Engineer: The target is the cell division ATP-binding protein FtsE, from Planctomycetota: MTAVPLAISNLERRYRVGSSHEIVAVRDVSLEISSGSFVALVGASGSGKSTLLALLGALDRPTSGTVRVGDQELSGCSDVELARLRRRMGFVFQSESLIPRLPAWENVSYPLVAQGIGEPSRRQLAESLLDRLGLASRFEALPEELSGGEQQRVAVARALVGSPEVLLADEPTSHLDAESAERTCALFREVHSQGTTVVVATHDPELVESATRVVTLEAGRVIDDQDGRDDGPEEIGQDAATIR

The starting minibinder is: MSKEEDKELIKEFKIIRRQFEINSISDEQVEALVEYYEKNGGEYTKRLVEILKLLIKERKKRR

Predicted complex (target, then binder):
């Protein structure tokens, strides 16, 4: 029951429909993402990656086509059902802002308040994630005291604090130096190894290398889809004798 | 309240509304945050509580 596949069918997203400034951000995309996959969405700026992530997370509505999470098609869900579904997901989006009046550890942990988790436990969970992301000296820092890269890592910690079943991340390492990006990649690999489905829009070679599937977008279309880092069971089978 | 304070309030409200939508913070969770910060916060979080109450009001209108 923790396995939640994602499926999109003939998905299209247009903006300013009917005007001279109409933009077709996603063009007839179909994609099935198995539970437990690590999918990298790659492509140039404007290729549709961010739009596709928002559609997968039910944060935007398609112009046409469908999105399904497990056995639920999102267009048929009530607002309550969508909210329940999204609580099982973690989101990192490139334009994230933190809550200005909360320190870093509270920006990470506030999603847990309603779950009855006491402050010492919420703080420990938040600080553990922040420490892993290289922010051990910044637990009490307000957003105005944090660099853009530090704020991004706080947002990554927040997305993971609830142990989501699905992580949707848009360029999560784009503003990070190499060491910070490596820490973020390692954390994504760890949550994936624990069963989390990860879909990340990225240009970071470390994230692409970590992926079990690489989907290339161009001008809103899927132009390539490499499923499996070994590209087949024969490669894994040859190494299985040494791994077992 | 000055024009500059109104602009900052609107800016903060928009930030929190977007963050809570993206992070899928339910009506119940927003209410829990209001209760928590009313009991455990100080001067620092009073404005946050007011913004959270406005968000609850806005979400009830959208139902």
């Amino acid at each position: 029951m923790t396995a939640v596949p994602l499926a999109i069918s003939n998905l299209e997203r247009r903006y300013r429909v009917g005007s001279s400034h109409e933009i077709v951000a996603v063009r007839d995309v179909s994609l099935e993402i198995s539970s437990g996959s690590f999918v990298a969405l790659v492509g140039a700026s404007g290729s549709g990656k961010s739009t596709l992530l928002a559609l997968l997370g039910a944060l935007d509505r398609p112009t046409s086509g469908t999105v399904r999470v497990g056995d639920q098609e999102l267009s048929g869900c009530s607002d309550v059902e969508l909210a329940r579904l999204r609580r099982r997901m973690g989101f990192v989006f490139q334009s994230e802002s933190l809550i200005p009046r909360l320190p870093a550890w509270e920006n990470v942990s506030y999603p847990l308040v309603a779950q009855g988790i006491g402050e010492p436990s919420r703080r420990q969970l938040a600080e553990s994630l922040l420490d892993r992301l290289g922010l051990a000296s910044r637990f009490e820092a307000l957003p105005e005291e944090l660099s853009g890269g530090e704020q991004q890592r706080v947002a990554v910690a927040r997305a993971l604090v609830g142990s989501p079943e699905v992580l949707l991340a848009d360029e999560p390492t784009s503003h990070l130096d190499a060491e910070s990006a490596e820490r973020t990649c390692a954390l994504f690999r760890e949550v994936h190894s624990q069963g989390t489905t990860v879909v990340v829009a990225t240009h970071d070679p470390e994230l692409v290398e970590s992926a079990t599937r690489v989907v290339t977008l161009e001008a809103g279309r899927v132009i390539d889809d490499q499923d499996g880092r070994d590209d087949g069971p024969e490669e894994i089978g040859q190494d299985a004798a040494t791994i077992r | 309240m000055s024009k500059e304070e109104d602009k900052e309030l609107i800016k903060e409200f928009k930030i929190i509304r977007r963050q809570f939508e993206i992070n899928s913070i339910s009506d119940e969770q927003v209410e829990a945050l209001v209760e928590y910060y009313e009991k455990n916060g100080g001067e620092y979080t009073k404005r946050l509580v007011e913004i959270l109450k406005l968000l609850i009001k806005e979400r009830k209108k959208r139902r």

Analyst: All structures and binding changes here are computed predictions, not laboratory measurements.

Engineer: The first candidate is S24G, at a binder loop serine that hydrogen-bonds to target R86. Is it a help, a hindrance or neither?

Analyst: A predicted help, so it becomes the template, the design we build on. The glycine backbone hydrogen-bonds to target R87 instead. Removing the side chain may let the loop turn or settle more easily.

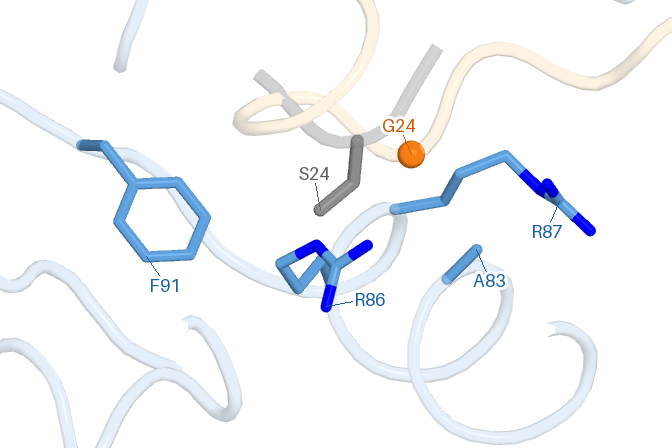
S24G near target R86 and R87, with the old side chain gray, the new residue orange and target residues blue. Only one of the repeated predictions is pictured each time, with dashes for its possible hydrogen bonds; only those that persist from model to model count as bonds in the text.

Engineer: Binder L33, in helix 2, rests against target Y110 and V113. Does L33E bind more tightly or more loosely than the template?

Analyst: Far more loosely, by prediction. Glutamate keeps V113 and forms a salt bridge with target R122, but loses Y110, and the binder shifts. The ion pair probably cannot repay the cost of partly burying a charge.

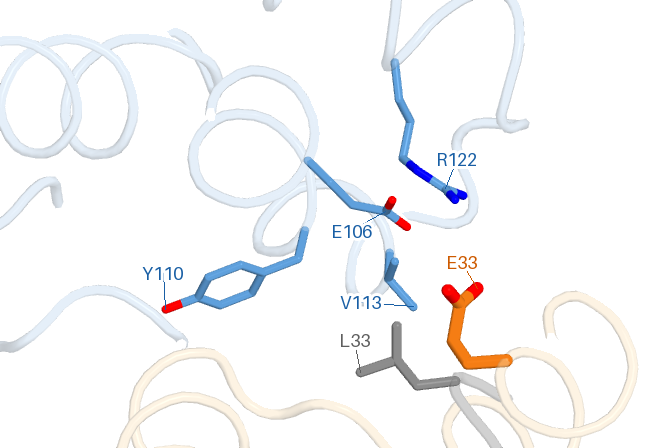
L33E with target E106, Y110, V113 and R122.

Engineer: Evaluate the opposite charge in place of that leucine, L33K.

Analyst: It is expected to fall far below the template. Lysine pairs with target E106 but sits near the positive R122, loses Y110 and V113, and again the binder moves. Since both charges fare badly, this site seems to need a hydrophobic residue.

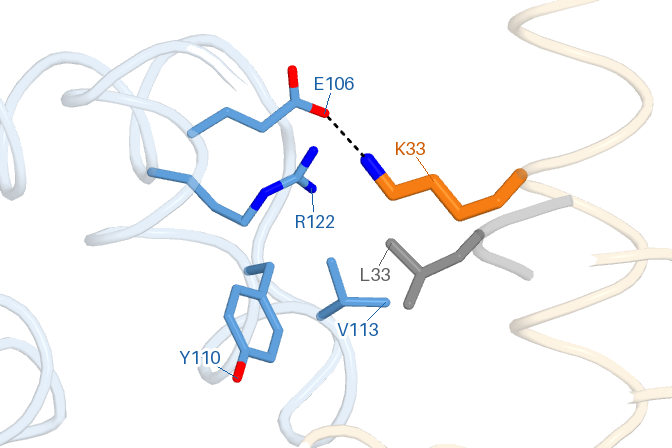
L33K with target E106, Y110, V113 and R122.

Engineer: Binder S26, in the loop, only grazes target R87. What is your verdict on S26E?

Analyst: Neither help nor hindrance, as modelled. Glutamate leans on target A83 without forming a salt bridge to R87, which apparently adds little. The template keeps serine.

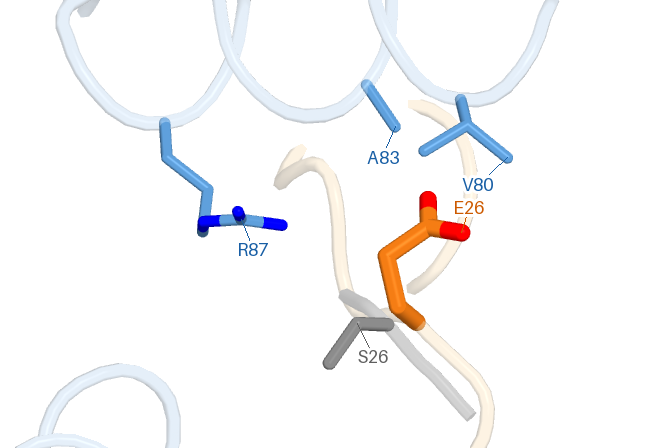
S26E with target V80, A83 and R87.

Engineer: Binder T45, in helix 3, has no consistent contact with the target. Is binding tighter or looser with T45F?

Analyst: Predicted binding is about the same, so threonine stays. The ring skims target R101, L102 and E106, probably too lightly to bury much surface.

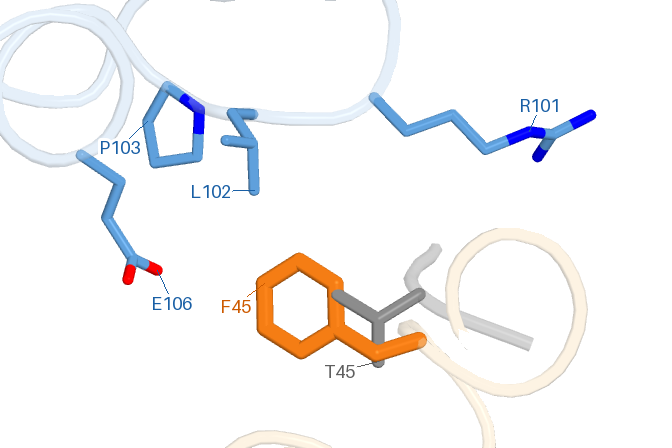
T45F with target R101, L102, P103 and E106.

Engineer: Binder E21, in helix 1, hydrogen-bonds to target R86 through its backbone. How does E21F compare with the template?

Analyst: It is predicted to outperform it, and the swap is carried forward. The backbone bond survives, while the ring lies against target L59 and R86. The gain likely comes from covering the leucine and the arginine's hydrocarbon stem, surfaces poorly suited to glutamate.

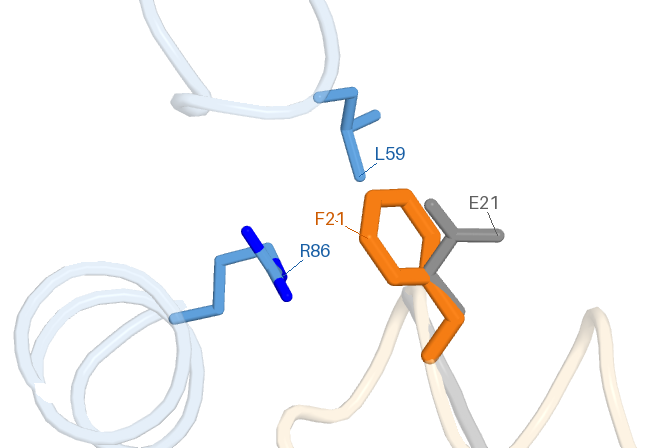
E21F with target L59 and R86.

Engineer: Binder N23, ending helix 1, brushes target R86, R87, F91, Y110 and R158. Does N23H help or hinder?

Analyst: Neither, according to the prediction. Histidine sits against R158 and hydrogen-bonds to it, but a new polar bond may only replace bonds to water. The template is unchanged.

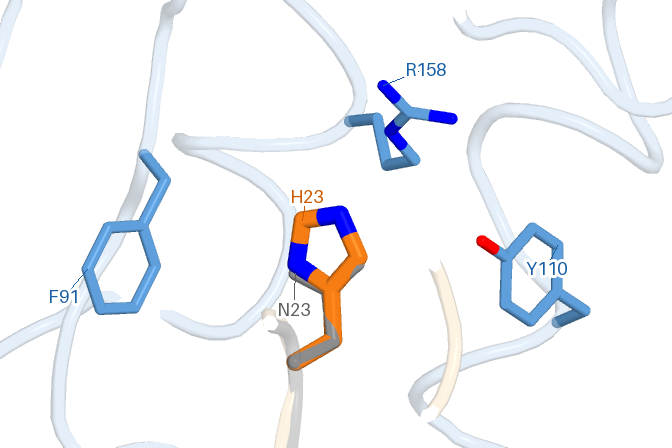
N23H with target F91, Y110 and R158.

Engineer: Binder I25, in the loop, contacts target Y110 and P111. Does I25F tighten or loosen binding?

Analyst: It is expected to bind about as well, and isoleucine stays. The ring keeps both contacts and reaches target A114, while binder N23 gains a hydrogen bond to Y110. Isoleucine may already cover the useful part of this nonpolar patch.

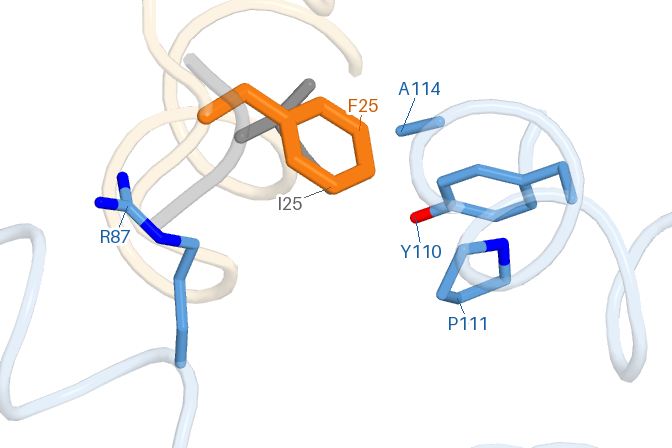
I25F with target Y110, P111 and A114.

Engineer: Evaluate F21V/Y36S/Y37R. Binder F21 covers target L59 and R86. In helix 2, Y36 hydrogen-bonds to target E119 and R122, while Y37 lies against target L102 and hydrogen-bonds to E106.

Analyst: This candidate is predicted to underperform the template by a wide margin. Valine retains only the backbone bond to R86, serine makes no lasting contact, and arginine forms a salt bridge with E106 but leaves L102. Losing the aromatic surfaces is the likely cause, though the blame cannot be assigned to any one swap.

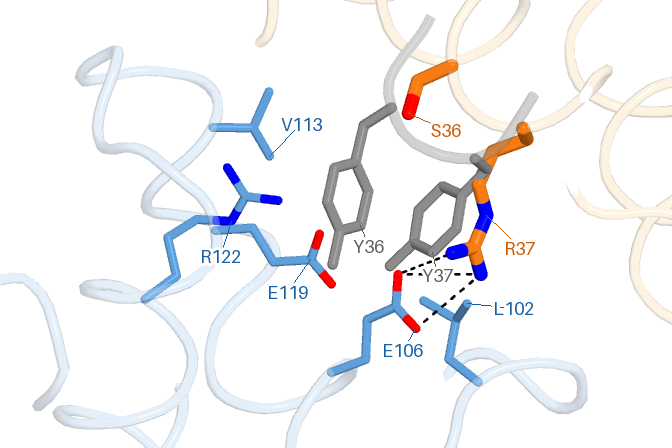
Y36S and Y37R with target L102, E106, V113, E119 and R122.

Engineer: Binder Q29, in helix 2, hydrogen-bonds to the backbone of target P111. Is Q29Y a help, a hindrance or neither?

Analyst: A predicted hindrance, so glutamine stays. Tyrosine meets target R87 and A114 but gives up that bond. A slender, flexible amide may fit beside this stretch of backbone better than a rigid ring.

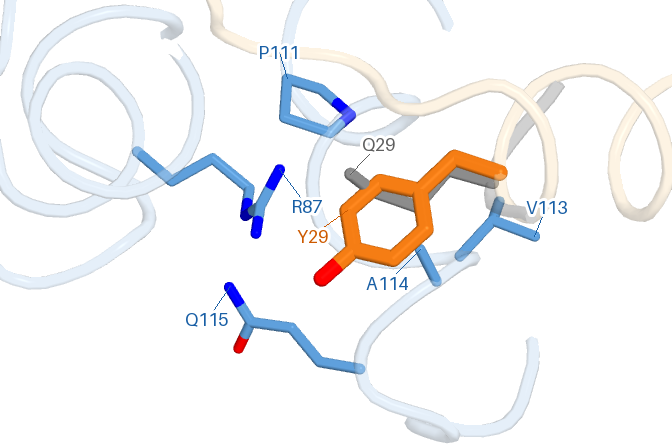
Q29Y with target R87, P111 and A114.

Engineer: Binder N23 has only glancing contacts, including target Y110, and S26 grazes target R87. Binder Y44, in helix 3, touches target P103 and hydrogen-bonds to E106. Does N23Q/S26D/Y44R bind more tightly or more loosely?

Analyst: More tightly, by prediction, and all three swaps enter the template. Glutamine rests against Y110 and hydrogen-bonds to it, aspartate forms a salt bridge with R87, and arginine trades the tyrosine's contacts for target L142. Longer reach at 23 and a well-placed charge at 26 are plausible contributors, but no candidate isolates these swaps. N23H and S26E suggest that simply adding a hydrogen bond or an acid is not enough.

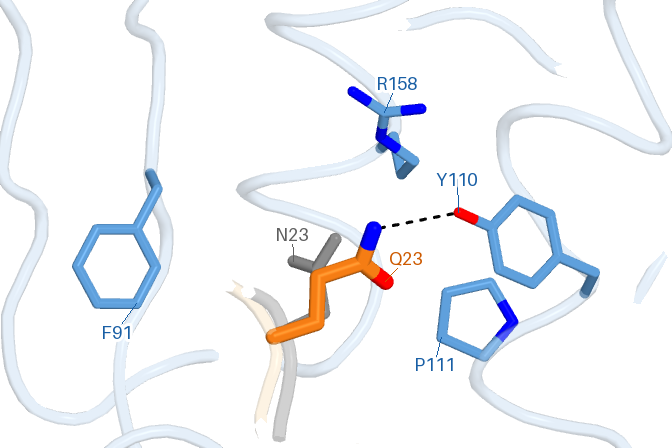
N23Q with target F91, Y110, P111 and R158.

Engineer: Binder K11, in helix 1, makes no regular contact with the target. Evaluate K11E.

Analyst: It is expected to match the template, which keeps lysine. Glutamate finds no partner either, so the charge is probably too far from the target to matter.

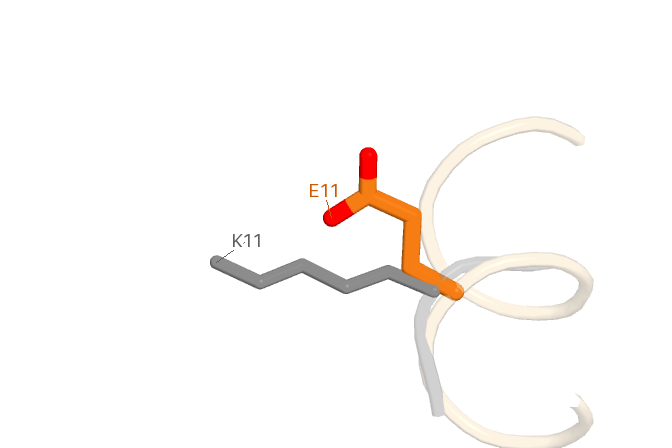
K11E, with no target residue close enough to be drawn.

Engineer: Binder A32, in helix 2, sits against target A114. What is your verdict on A32K?

Analyst: No real predicted effect, so alanine stays. Lysine keeps the same contact, perhaps through the base of its side chain while the charged tip remains in water.

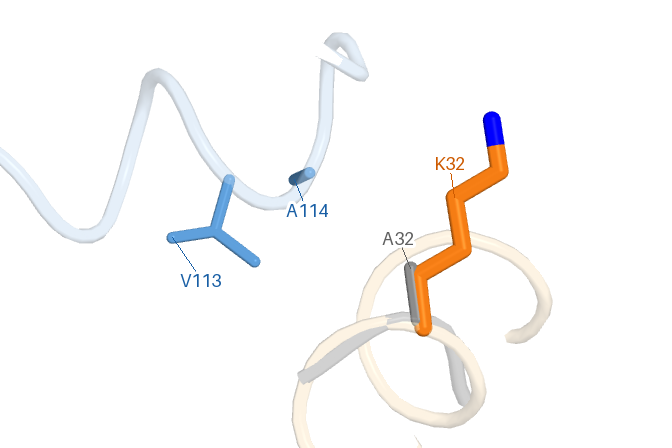
A32K with target V113 and A114.

Engineer: Binder E8, early in helix 1, has no stable partner on the target. Is binding tighter or looser with E8L?

Analyst: About the same, as computed, and the swap is not kept. Leucine only brushes target R101, apparently too near the rim for its hydrophobic surface to count.

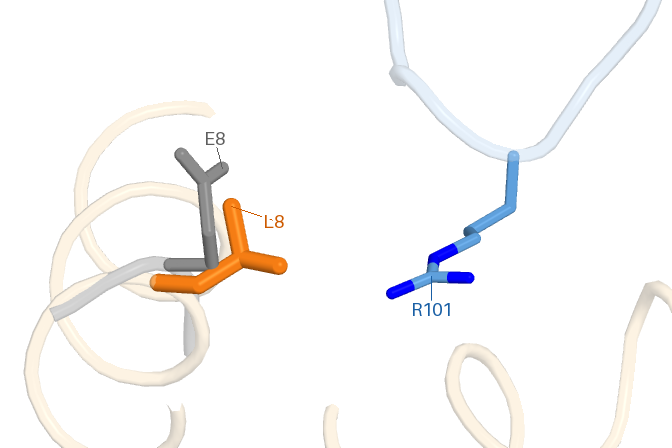
E8L with target R101.

Engineer: Binder G24 hydrogen-bonds to target R87 through its backbone. How does G24M compare with the template?

Analyst: It is predicted to do far worse. Methionine reaches target G57, L59, R86 and F91, but the bond to R87 disappears, as does the one from binder F21's backbone to R86. With glycine also ahead of serine, a side chain here seems to hamper backbone placement, whatever contacts it adds.

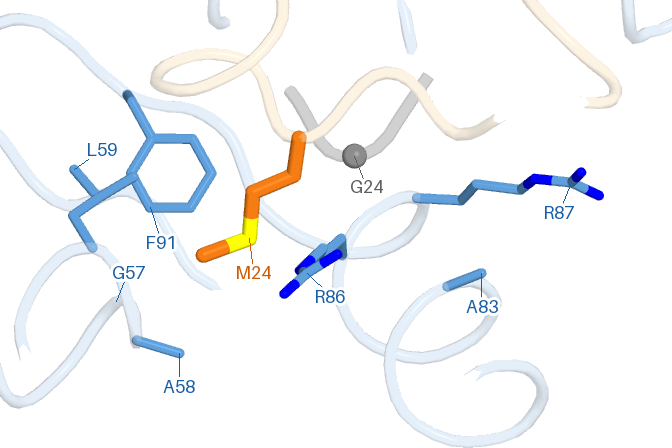
G24M with target G57, L59, R86, R87 and F91.

Engineer: Which design is best overall?

Analyst: The one carrying E21F/N23Q/S24G/S26D/Y44R. It is predicted to be far better than the start, with a confidently modelled interface.

Its sequence is: MSKEEDKELIKEFKIIRRQFFIQGIDDEQVEALVEYYEKNGGERTKRLVEILKLLIKERKKRR

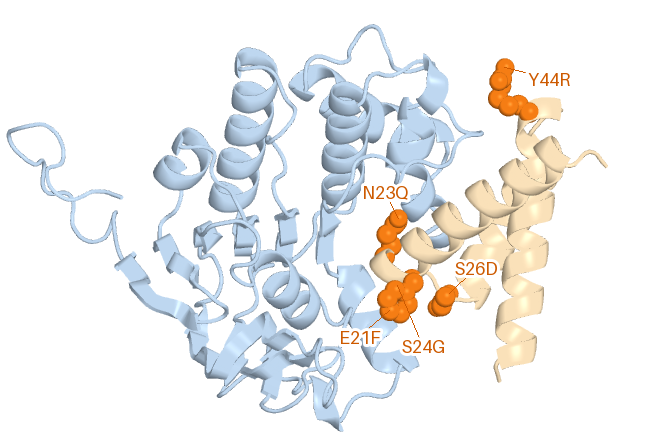
The final complex, with the target pale blue, the binder pale orange and side chains that differ from the start as orange spheres.

Engineer: What does this target want from a binder?

Analyst: The predictions favor nonpolar cover edged by well-placed polar bonds. In helix 1, that means an aromatic ring at 21 over target L59 and R86. Binder I16, F20 and I22 add hydrophobic contact across target I99, Y110, L59 and F91, while binder E12 and Q19 pair with target R101 and R158, though none of these five is varied.

Around the loop, they favor glycine at 24 and a hydrophobic residue at 25. Q23 against target Y110 and D26 against target R87 are supported only as a set with R44 in helix 3.

In helix 2, they favor glutamine over tyrosine at 29, leucine at 33 against target Y110 and V113, and probably tyrosines at 36 and 37, which combine ring contact with hydrogen bonds. Swaps at binder positions 8, 11, 32 and 45 make little predicted difference. The changes to avoid, by these predictions, are a charge at 33, bulk at 24, and removing the rings at 21, 36 and 37 together.